# Nanobody variants against a bacterial class I SAM-dependent methyltransferase

Target methyltransferase: MQFSEILIASYENHARERESSASNEFKEQEKHEFQKYLRSERRNTILELGCGPGHDARSFQEQGFQILAIDAAPTMVQLAKQKGVNARILDCYDLDQMVETFDAVYSMNCLLHIPQNDILHILDLISARLNEGGLLYLGLWGGEDFEGIWEKDRYEPKRFFSFRKTETLLSVVHQSFEVEYFRRIEAQKSMFFNSLISRKR

Starting nanobody (VHH): QVQLVESGGGLVQPGGSLRLSCAASGFTFSDYIMTWVRQAPGKGPEWIAVIFDDGDTLRTDSTKGRFTISRDNAKNTLYLQMTSLKPEDTALYYCAKMRRSADDREYRGPGTQVTVSS

Structure prediction before any mutation:
Amino acid sequence: MQFSEILIASYENHARERESSASNEFKEQEKHEFQKYLRSERRNTILELGCGPGHDARSFQEQGFQILAIDAAPTMVQLAKQKGVNARILDCYDLDQMVETFDAVYSMNCLLHIPQNDILHILDLISARLNEGGLLYLGLWGGEDFEGIWEKDRYEPKRFFSFRKTETLLSVVHQSFEVEYFRRIEAQKSMFFNSLISRKR
Amino acid sequence: QVQLVESGGGLVQPGGSLRLSCAASGFTFSDYIMTWVRQAPGKGPEWIAVIFDDGDTLRTDSTKGRFTISRDNAKNTLYLQMTSLKPEDTALYYCAKMRRSADDREYRGPGTQVTVSS
Repeated sequence: MQFSEILIASYENHARERESSASNEFKEQEKHEFQKYLRSERRNTILELGCGPGHDARSFQEQGFQILAIDAAPTMVQLAKQKGVNARILDCYDLDQMVETFDAVYSMNCLLHIPQNDILHILDLISARLNEGGLLYLGLWGGEDFEGIWEKDRYEPKRFFSFRKTETLLSVVHQSFEVEYFRRIEAQKSMFFNSLISRKR
Repeated sequence: QVQLVESGGGLVQPGGSLRLSCAASGFTFSDYIMTWVRQAPGKGPEWIAVIFDDGDTLRTDSTKGRFTISRDNAKNTLYLQMTSLKPEDTALYYCAKMRRSADDREYRGPGTQVTVSS
């Protein structure tokens, strides 16, 4: 199984806009916390899932981390490579095709595109890419449980989302990981950003 | 030093009730997100419920609303009220303190055994 061609086309259509977008302050704060977490344990190698145009991957490189960044959208990978990021076209459904393992996996707003029926499988694939005691960062928009094409999406074609209540997210993550750090940042009524750092079992 | 000590487990018949307690010390209890997790024999850990520092709570759907997390910040104690207990609820139950930042550390208690049997 893999990301739909429609989802990939949507990101292809909006790649230049996404490259020029400013980052949210709270997302930068959570990325900074994760970098500190990694440094405190002397963890250096990172796989980024859904790297987009490479802004976060570049930030990790500037902080001295060794990162491999993947995205299913070829234009996103090209933009990341133009920033000097070690980037590869790869769908997260195909993580079992990788031989490399990492101290950590970083994923910002990527796994909300994984259907609820597939999320446990994807988390298992992520766990298999982690070294002993490895760490997973997940940052995801959520709120009420919802799965399908998001009618309010401004991207064209509109994207598939699986938005999860926090309890749904915690339940699936705990299957393969232990959550060590968790913050919930409210953006508006019933909509918030979940930021988790978890350890491979 | 941080300590979490669970109590209130034991042998109970199906349909019964138990109240688990988790006594916390060595940190400012009211500032932290706290969780209950269980581990049945031969299975991986399963989170049960979380209580936020503001008192808001979430719980797993798998227990069908039978378990309720609460806290008493004045007593530095976390609770799990369990009702309508079933044999599949047999597990080691432990509480855990989540980190607030990279400068912090997570902790879990040793757990208390709950056995639901005739």

Numbering is sequential along each chain, with no antibody scheme. The site on the target is a strand (E178 to R184) flanked by two helices, one carrying E33 to E41 and the other T166 to H174. The binder's CDR3 meets the strand and the first helix, CDR2 spans the strand and the second, and framework W47 rests on the second.

All structures and outcomes are computed, and none has been confirmed by experiment. Each design mutates the incumbent, the best binder so far.

## R99F/R100K

In CDR3, R99 hydrogen-bonds to target Y37, lies against E180 and Y181, and pairs backbones with E180, though it sits near the like charge of target R199. Binder R100 only grazes target Y181. R99F/R100K appears to impair predicted binding. The variant cannot be placed reliably, and neither mutation can be blamed alone.

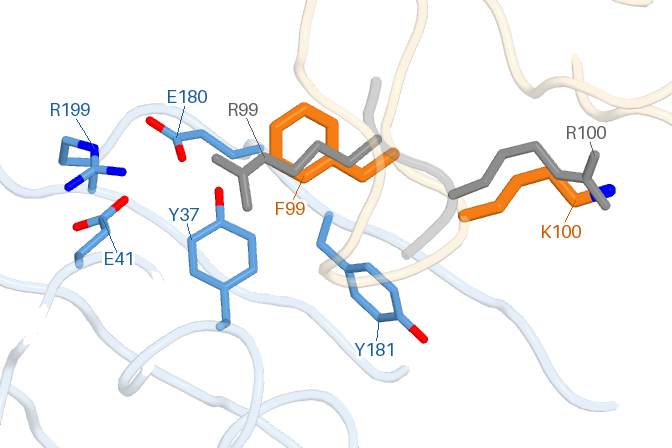
R99F/R100K near target Y37, E180 and Y181, with old side chains gray, new ones orange and target residues blue. Here and below, any dashes link polar atoms that lie close in one sampled model; the discussion ignores those that don't recur across predictions.

## R59N/R99N

R59 in CDR2 brushes target E167, while R99 spans target Y37 and the strand. Checked in silico, R59N/R99N looks like a downgrade. No dependable complex emerges. Asparagine may be too short to replace R99, although R59N could also contribute.

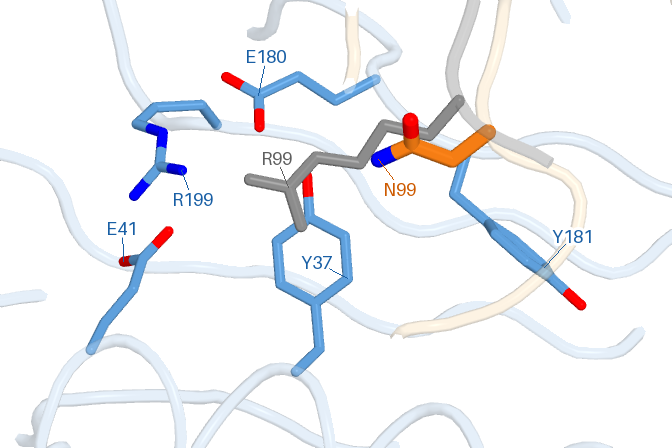
R99N beside target Y37, E41 and E180.

## L58F

L58 in CDR2 rests against target T166 and E167. For L58F, we'd expect weaker binding than the incumbent's. The new geometry is uncertain, but a rigid ring may fit poorly against this helix.

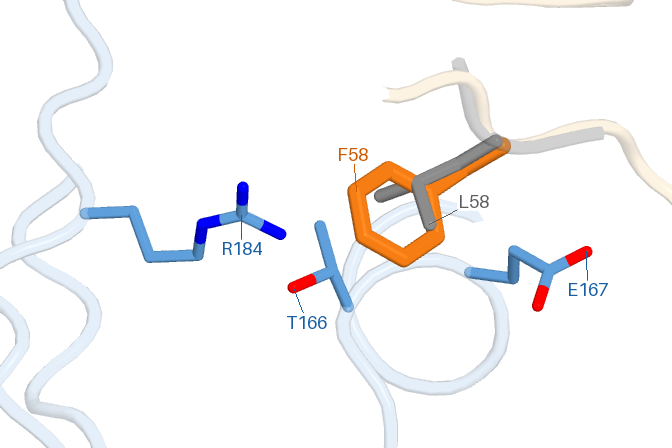
L58F with target T166, E167 and R184.

## R99K

Lysine replaces the arginine that contacts target Y37, E180 and Y181. Were the binder to take on R99K, the predicted result would be a loss of binding. Its placement is unresolved. Positive charge alone seems insufficient, perhaps because lysine lacks arginine's flat, hydrogen-bonding guanidinium group.

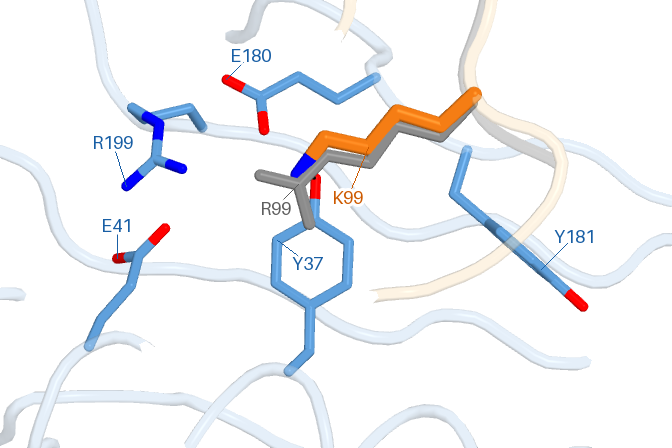
R99K among target Y37, E180 and R199.

## E106H

E106 in CDR3 lies against target E180, bringing two negative charges together. Compared with the incumbent, E106H is computed to be far better, and it is carried forward.

H106 contacts target E178 and E180, and the likely benefit is relief of charge repulsion. Binder M98 gains contact with target E180 and Y181, and binder R99 forms a salt bridge to E180, while binder D103 loses its bridge to target K36.

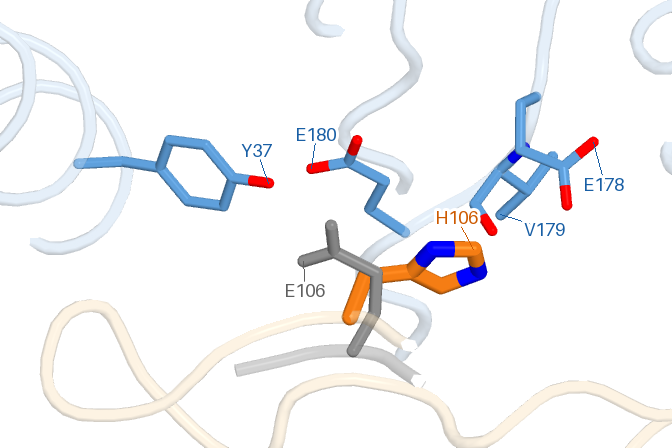
E106H beside target E178, V179 and E180.

## F52G

F52 in CDR2 leans on target F182. The binder bearing F52G falls far short of the incumbent in the predictions. It has no trustworthy docked position. Glycine removes the aromatic contact and may also loosen the loop.

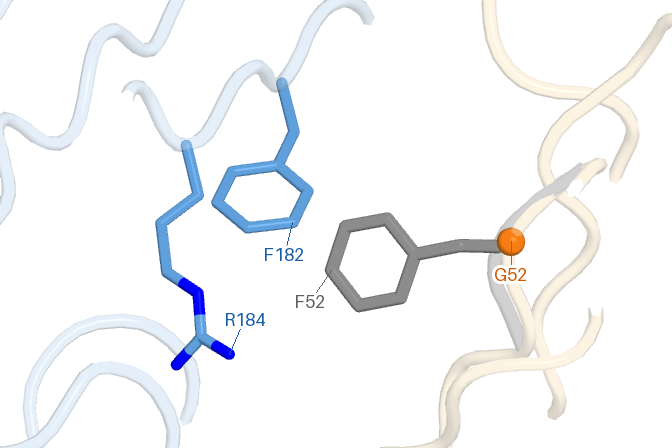
F52G opposite target F182 and R184.

## R99W

In this incumbent, R99 hydrogen-bonds to target Y37 and forms salt bridges with target E41 and E180. R99W appears to impair modelled binding severely. The new contacts are unknown, but a bulky, neutral indole cannot supply those charge pairs.

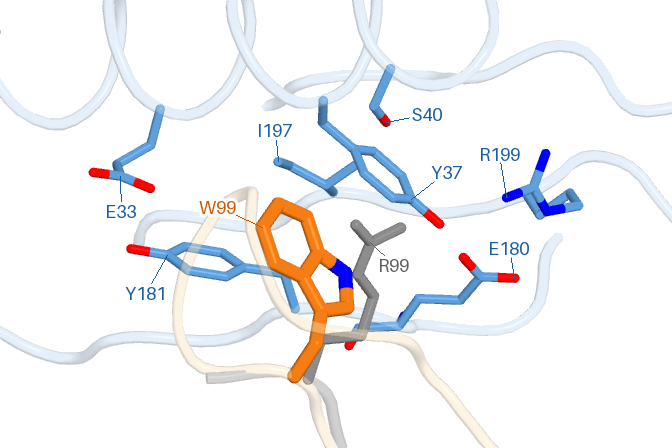
R99W surrounded by target E33, Y37, E180 and I197.

## R99Y

Tyrosine replaces the same arginine between target Y37, E41 and E180. Checked in silico, R99Y looks like a major downgrade. No binding mode is settled, which suggests that a ring with a hydroxyl cannot reproduce arginine's combination of shape and charge.

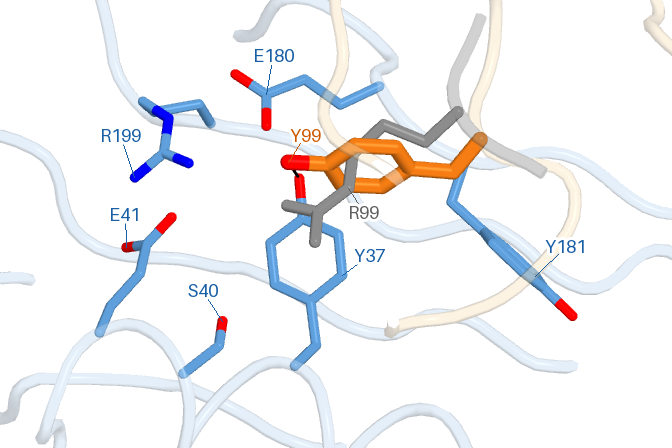
R99Y with target Y37, E41 and E180.

## S101K

S101 in CDR3 makes only glancing contact with target E33 and Y181. For S101K, we'd expect binding on par with the incumbent's, so serine stays. Lysine remains just as peripheral, which probably explains why its charge adds nothing. Binder M98 gains contact with target F182, without evident benefit.

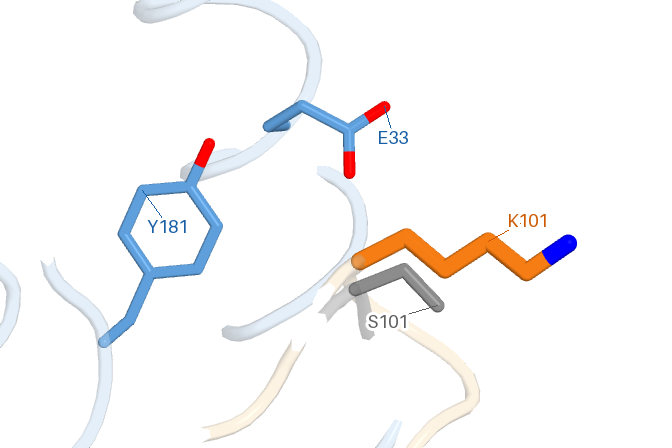
S101K near target E33 and Y181.

## V50M/L58A

In CDR2, V50 scarcely reaches target L170, while L58 contacts target T166, E167 and R184. Were the binder to take on V50M/L58A, the predicted result would be improved binding. Both mutations enter the incumbent.

M50 now sits against target L170, and A58 keeps only E167. Target E167 gains a hydrogen bond with the backbone of binder R59 and a salt bridge with binder K64, but loses binder W47. Binder F52 also reaches target T166. Methionine may fill a hydrophobic gap while alanine lets the helix approach, but their contributions are not separated.

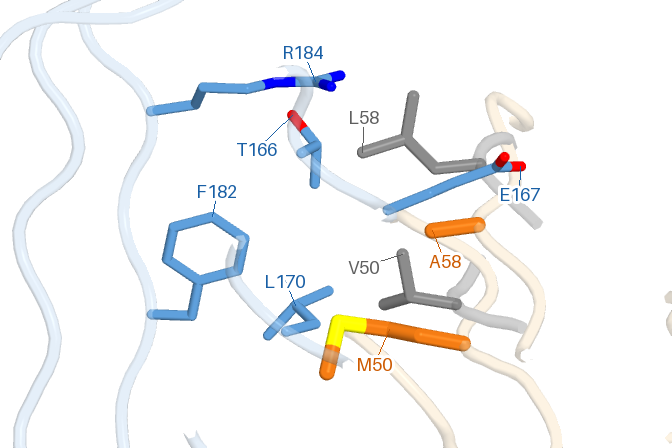
V50M/L58A against target T166, E167 and L170.

## M98L

M98 in CDR3 lies along target V179, E180 and Y181. Set against the incumbent, M98L comes out better in the computation and is kept. Leucine retains E180 and Y181 and gives up V179, so the contacts do not explain the gain. Its less flexible side chain may cost less to immobilize.

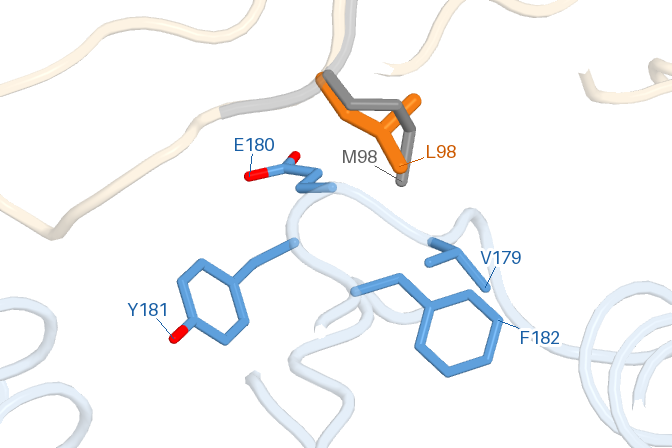
M98L along target V179 to F182.

## A58N/R99P

A58 touches target E167, and R99 hydrogen-bonds to target Y37 and the E180 backbone. The binder bearing A58N/R99P is predicted to underperform the incumbent by a wide margin. Its orientation is uncertain. Proline lacks both arginine's side chain and a backbone NH, so it could disrupt both bonds, though A58N may share responsibility.

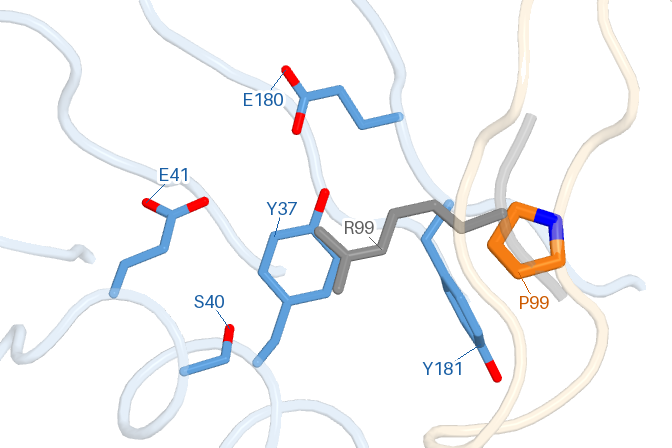
R99P near target Y37, E180 and Y181.

## L98Y/R99Y

L98 rests on target E180 and Y181, next to where R99 meets target Y37. L98Y/R99Y appears to weaken predicted binding greatly. There is no reliable structure to inspect. R99Y alone is already costly on an earlier incumbent, so this says little about L98Y.

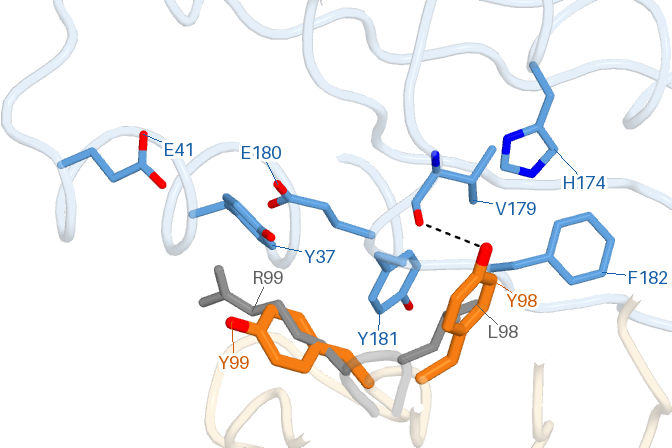
L98Y/R99Y with target Y37 and V179 to F182.

## A58F/S101D

A58 contacts target E167, and S101 skims target E33 and Y181. Checked in silico, A58F/S101D looks like a downgrade.

F58 spreads across target T166, E167 and L170, while binder F52 loses T166. D101 brings a negative charge near target E33. Crowding, repulsion or both could be responsible, and crowding would agree with L58F.

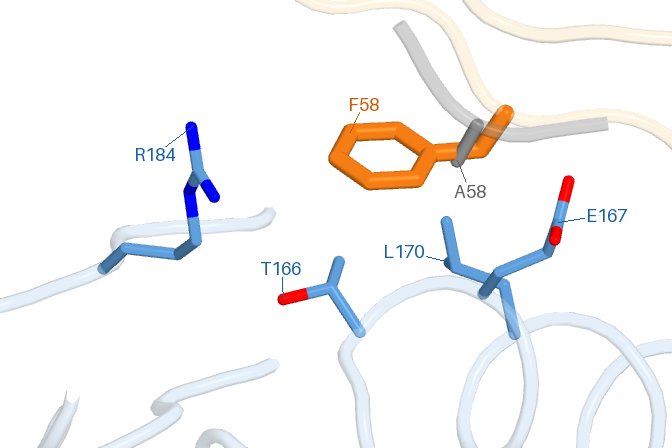
A58F against target T166, E167 and L170.

## S101N

Asparagine replaces the serine at the fringe of target E33 and Y181. For S101N, we'd expect binding much like the incumbent's, and it is not adopted. Binder H106 picks up target E178, but N101 itself hardly engages, consistent with a position at the rim.

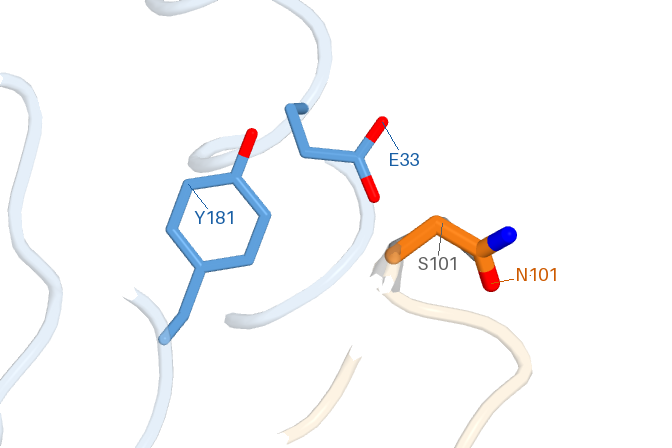
S101N beside target E33 and Y181.

## R99P/H106D

R99 bonds to target Y37 and the backbone of E180, a residue that binder H106 also touches. Were the binder to take on R99P/H106D, a large loss of binding would be expected. No credible arrangement is found. Proline may break the backbone pairing and aspartate may restore repulsion with target E180, but neither effect is isolated.

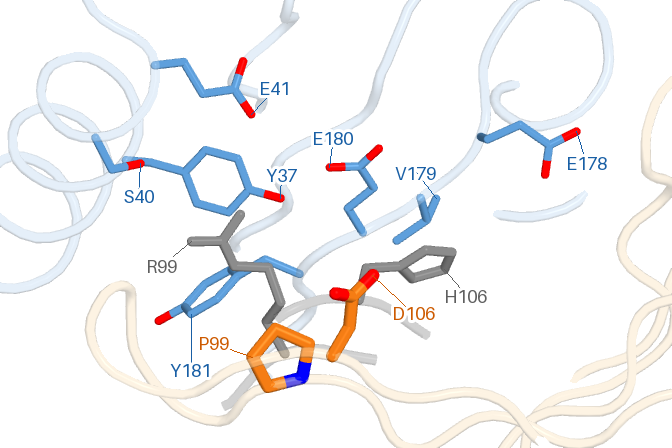
R99P/H106D near target Y37, E178 and E180.

## F52N/A58L

F52 contacts target T166, F182 and R184, and A58 contacts target E167. Relative to the incumbent, F52N/A58L is computed to be worse.

N52 has no lasting contact, while L58 touches target T166 and E167. The binder loses its links from D56 to target R184, R59 to target E167 and L98 to target Y181. Gains elsewhere, including a salt bridge from binder D61 to target K165, apparently fail to compensate. Losing the ring is a plausible cause, but restoring leucine may matter too.

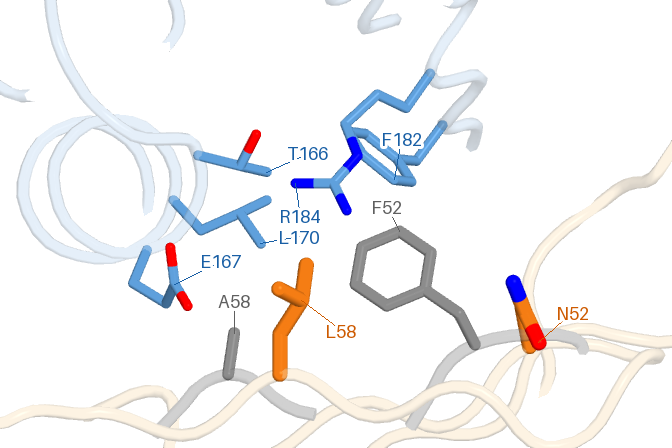
F52N/A58L with target T166, E167, F182 and R184.

## F52Q/T57R

F52 sits among target T166, F182 and R184, while T57, also in CDR2, just reaches target E167. The binder bearing F52Q/T57R trails far behind the incumbent in predicted binding.

Q52 keeps only target F182, and R57 finds no consistent partner. Binder D61 ends up near the like charge of target E167, and binder L98 loses target Y181. This again suggests a need for the ring at 52, although T57R's share is unknown.

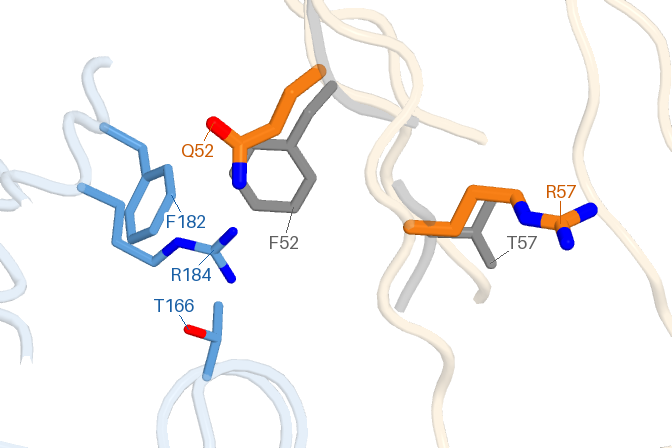
F52Q/T57R near target T166, F182 and R184.

## V50M/L58A/M98L/E106H

The best design overall combines these four mutations. Its interface is modelled with confidence, and its predicted binding is far better than the starting nanobody's.

Final sequence: QVQLVESGGGLVQPGGSLRLSCAASGFTFSDYIMTWVRQAPGKGPEWIAMIFDDGDTARTDSTKGRFTISRDNAKNTLYLQMTSLKPEDTALYYCAKLRRSADDRHYRGPGTQVTVSS

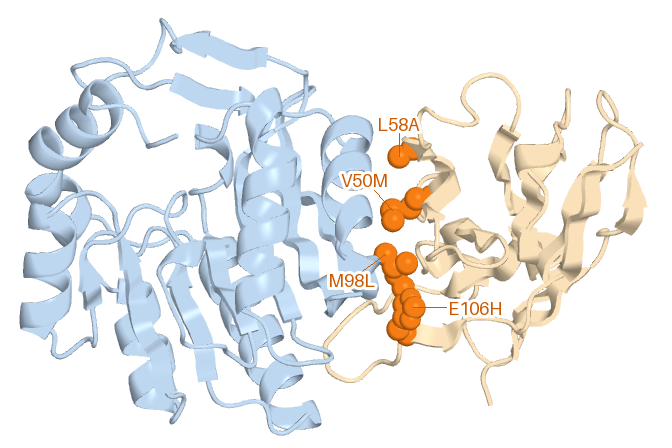
The whole final complex, with the target pale blue, the binder pale orange and side chains that differ from the start as orange spheres.

## What the target wants from a binder

The predictions favor arginine at binder position 99, where it meets target Y37 and pairs backbones with E180. Every design that replaces it ranks lower, even with lysine. They also favor phenylalanine at 52, against target T166, F182 and R184, over glycine or the amide side chains tried in paired mutations.

Beside target E180, histidine at 106 is strongly preferred to glutamate, and leucine at 98 is preferred to methionine. Along target E167 and L170, methionine at 50 and alanine at 58 are favored as a pair. Binder W47 on that helix and the salt bridges from D56 to target R184 and D103 to target K36 also feature in the modelled interface, though no mutation tests them.

Position 101 accepts serine, lysine or asparagine. The predictions argue against an acid at 106, phenylalanine at 58 and, less certainly, an acid at 101 near target E33.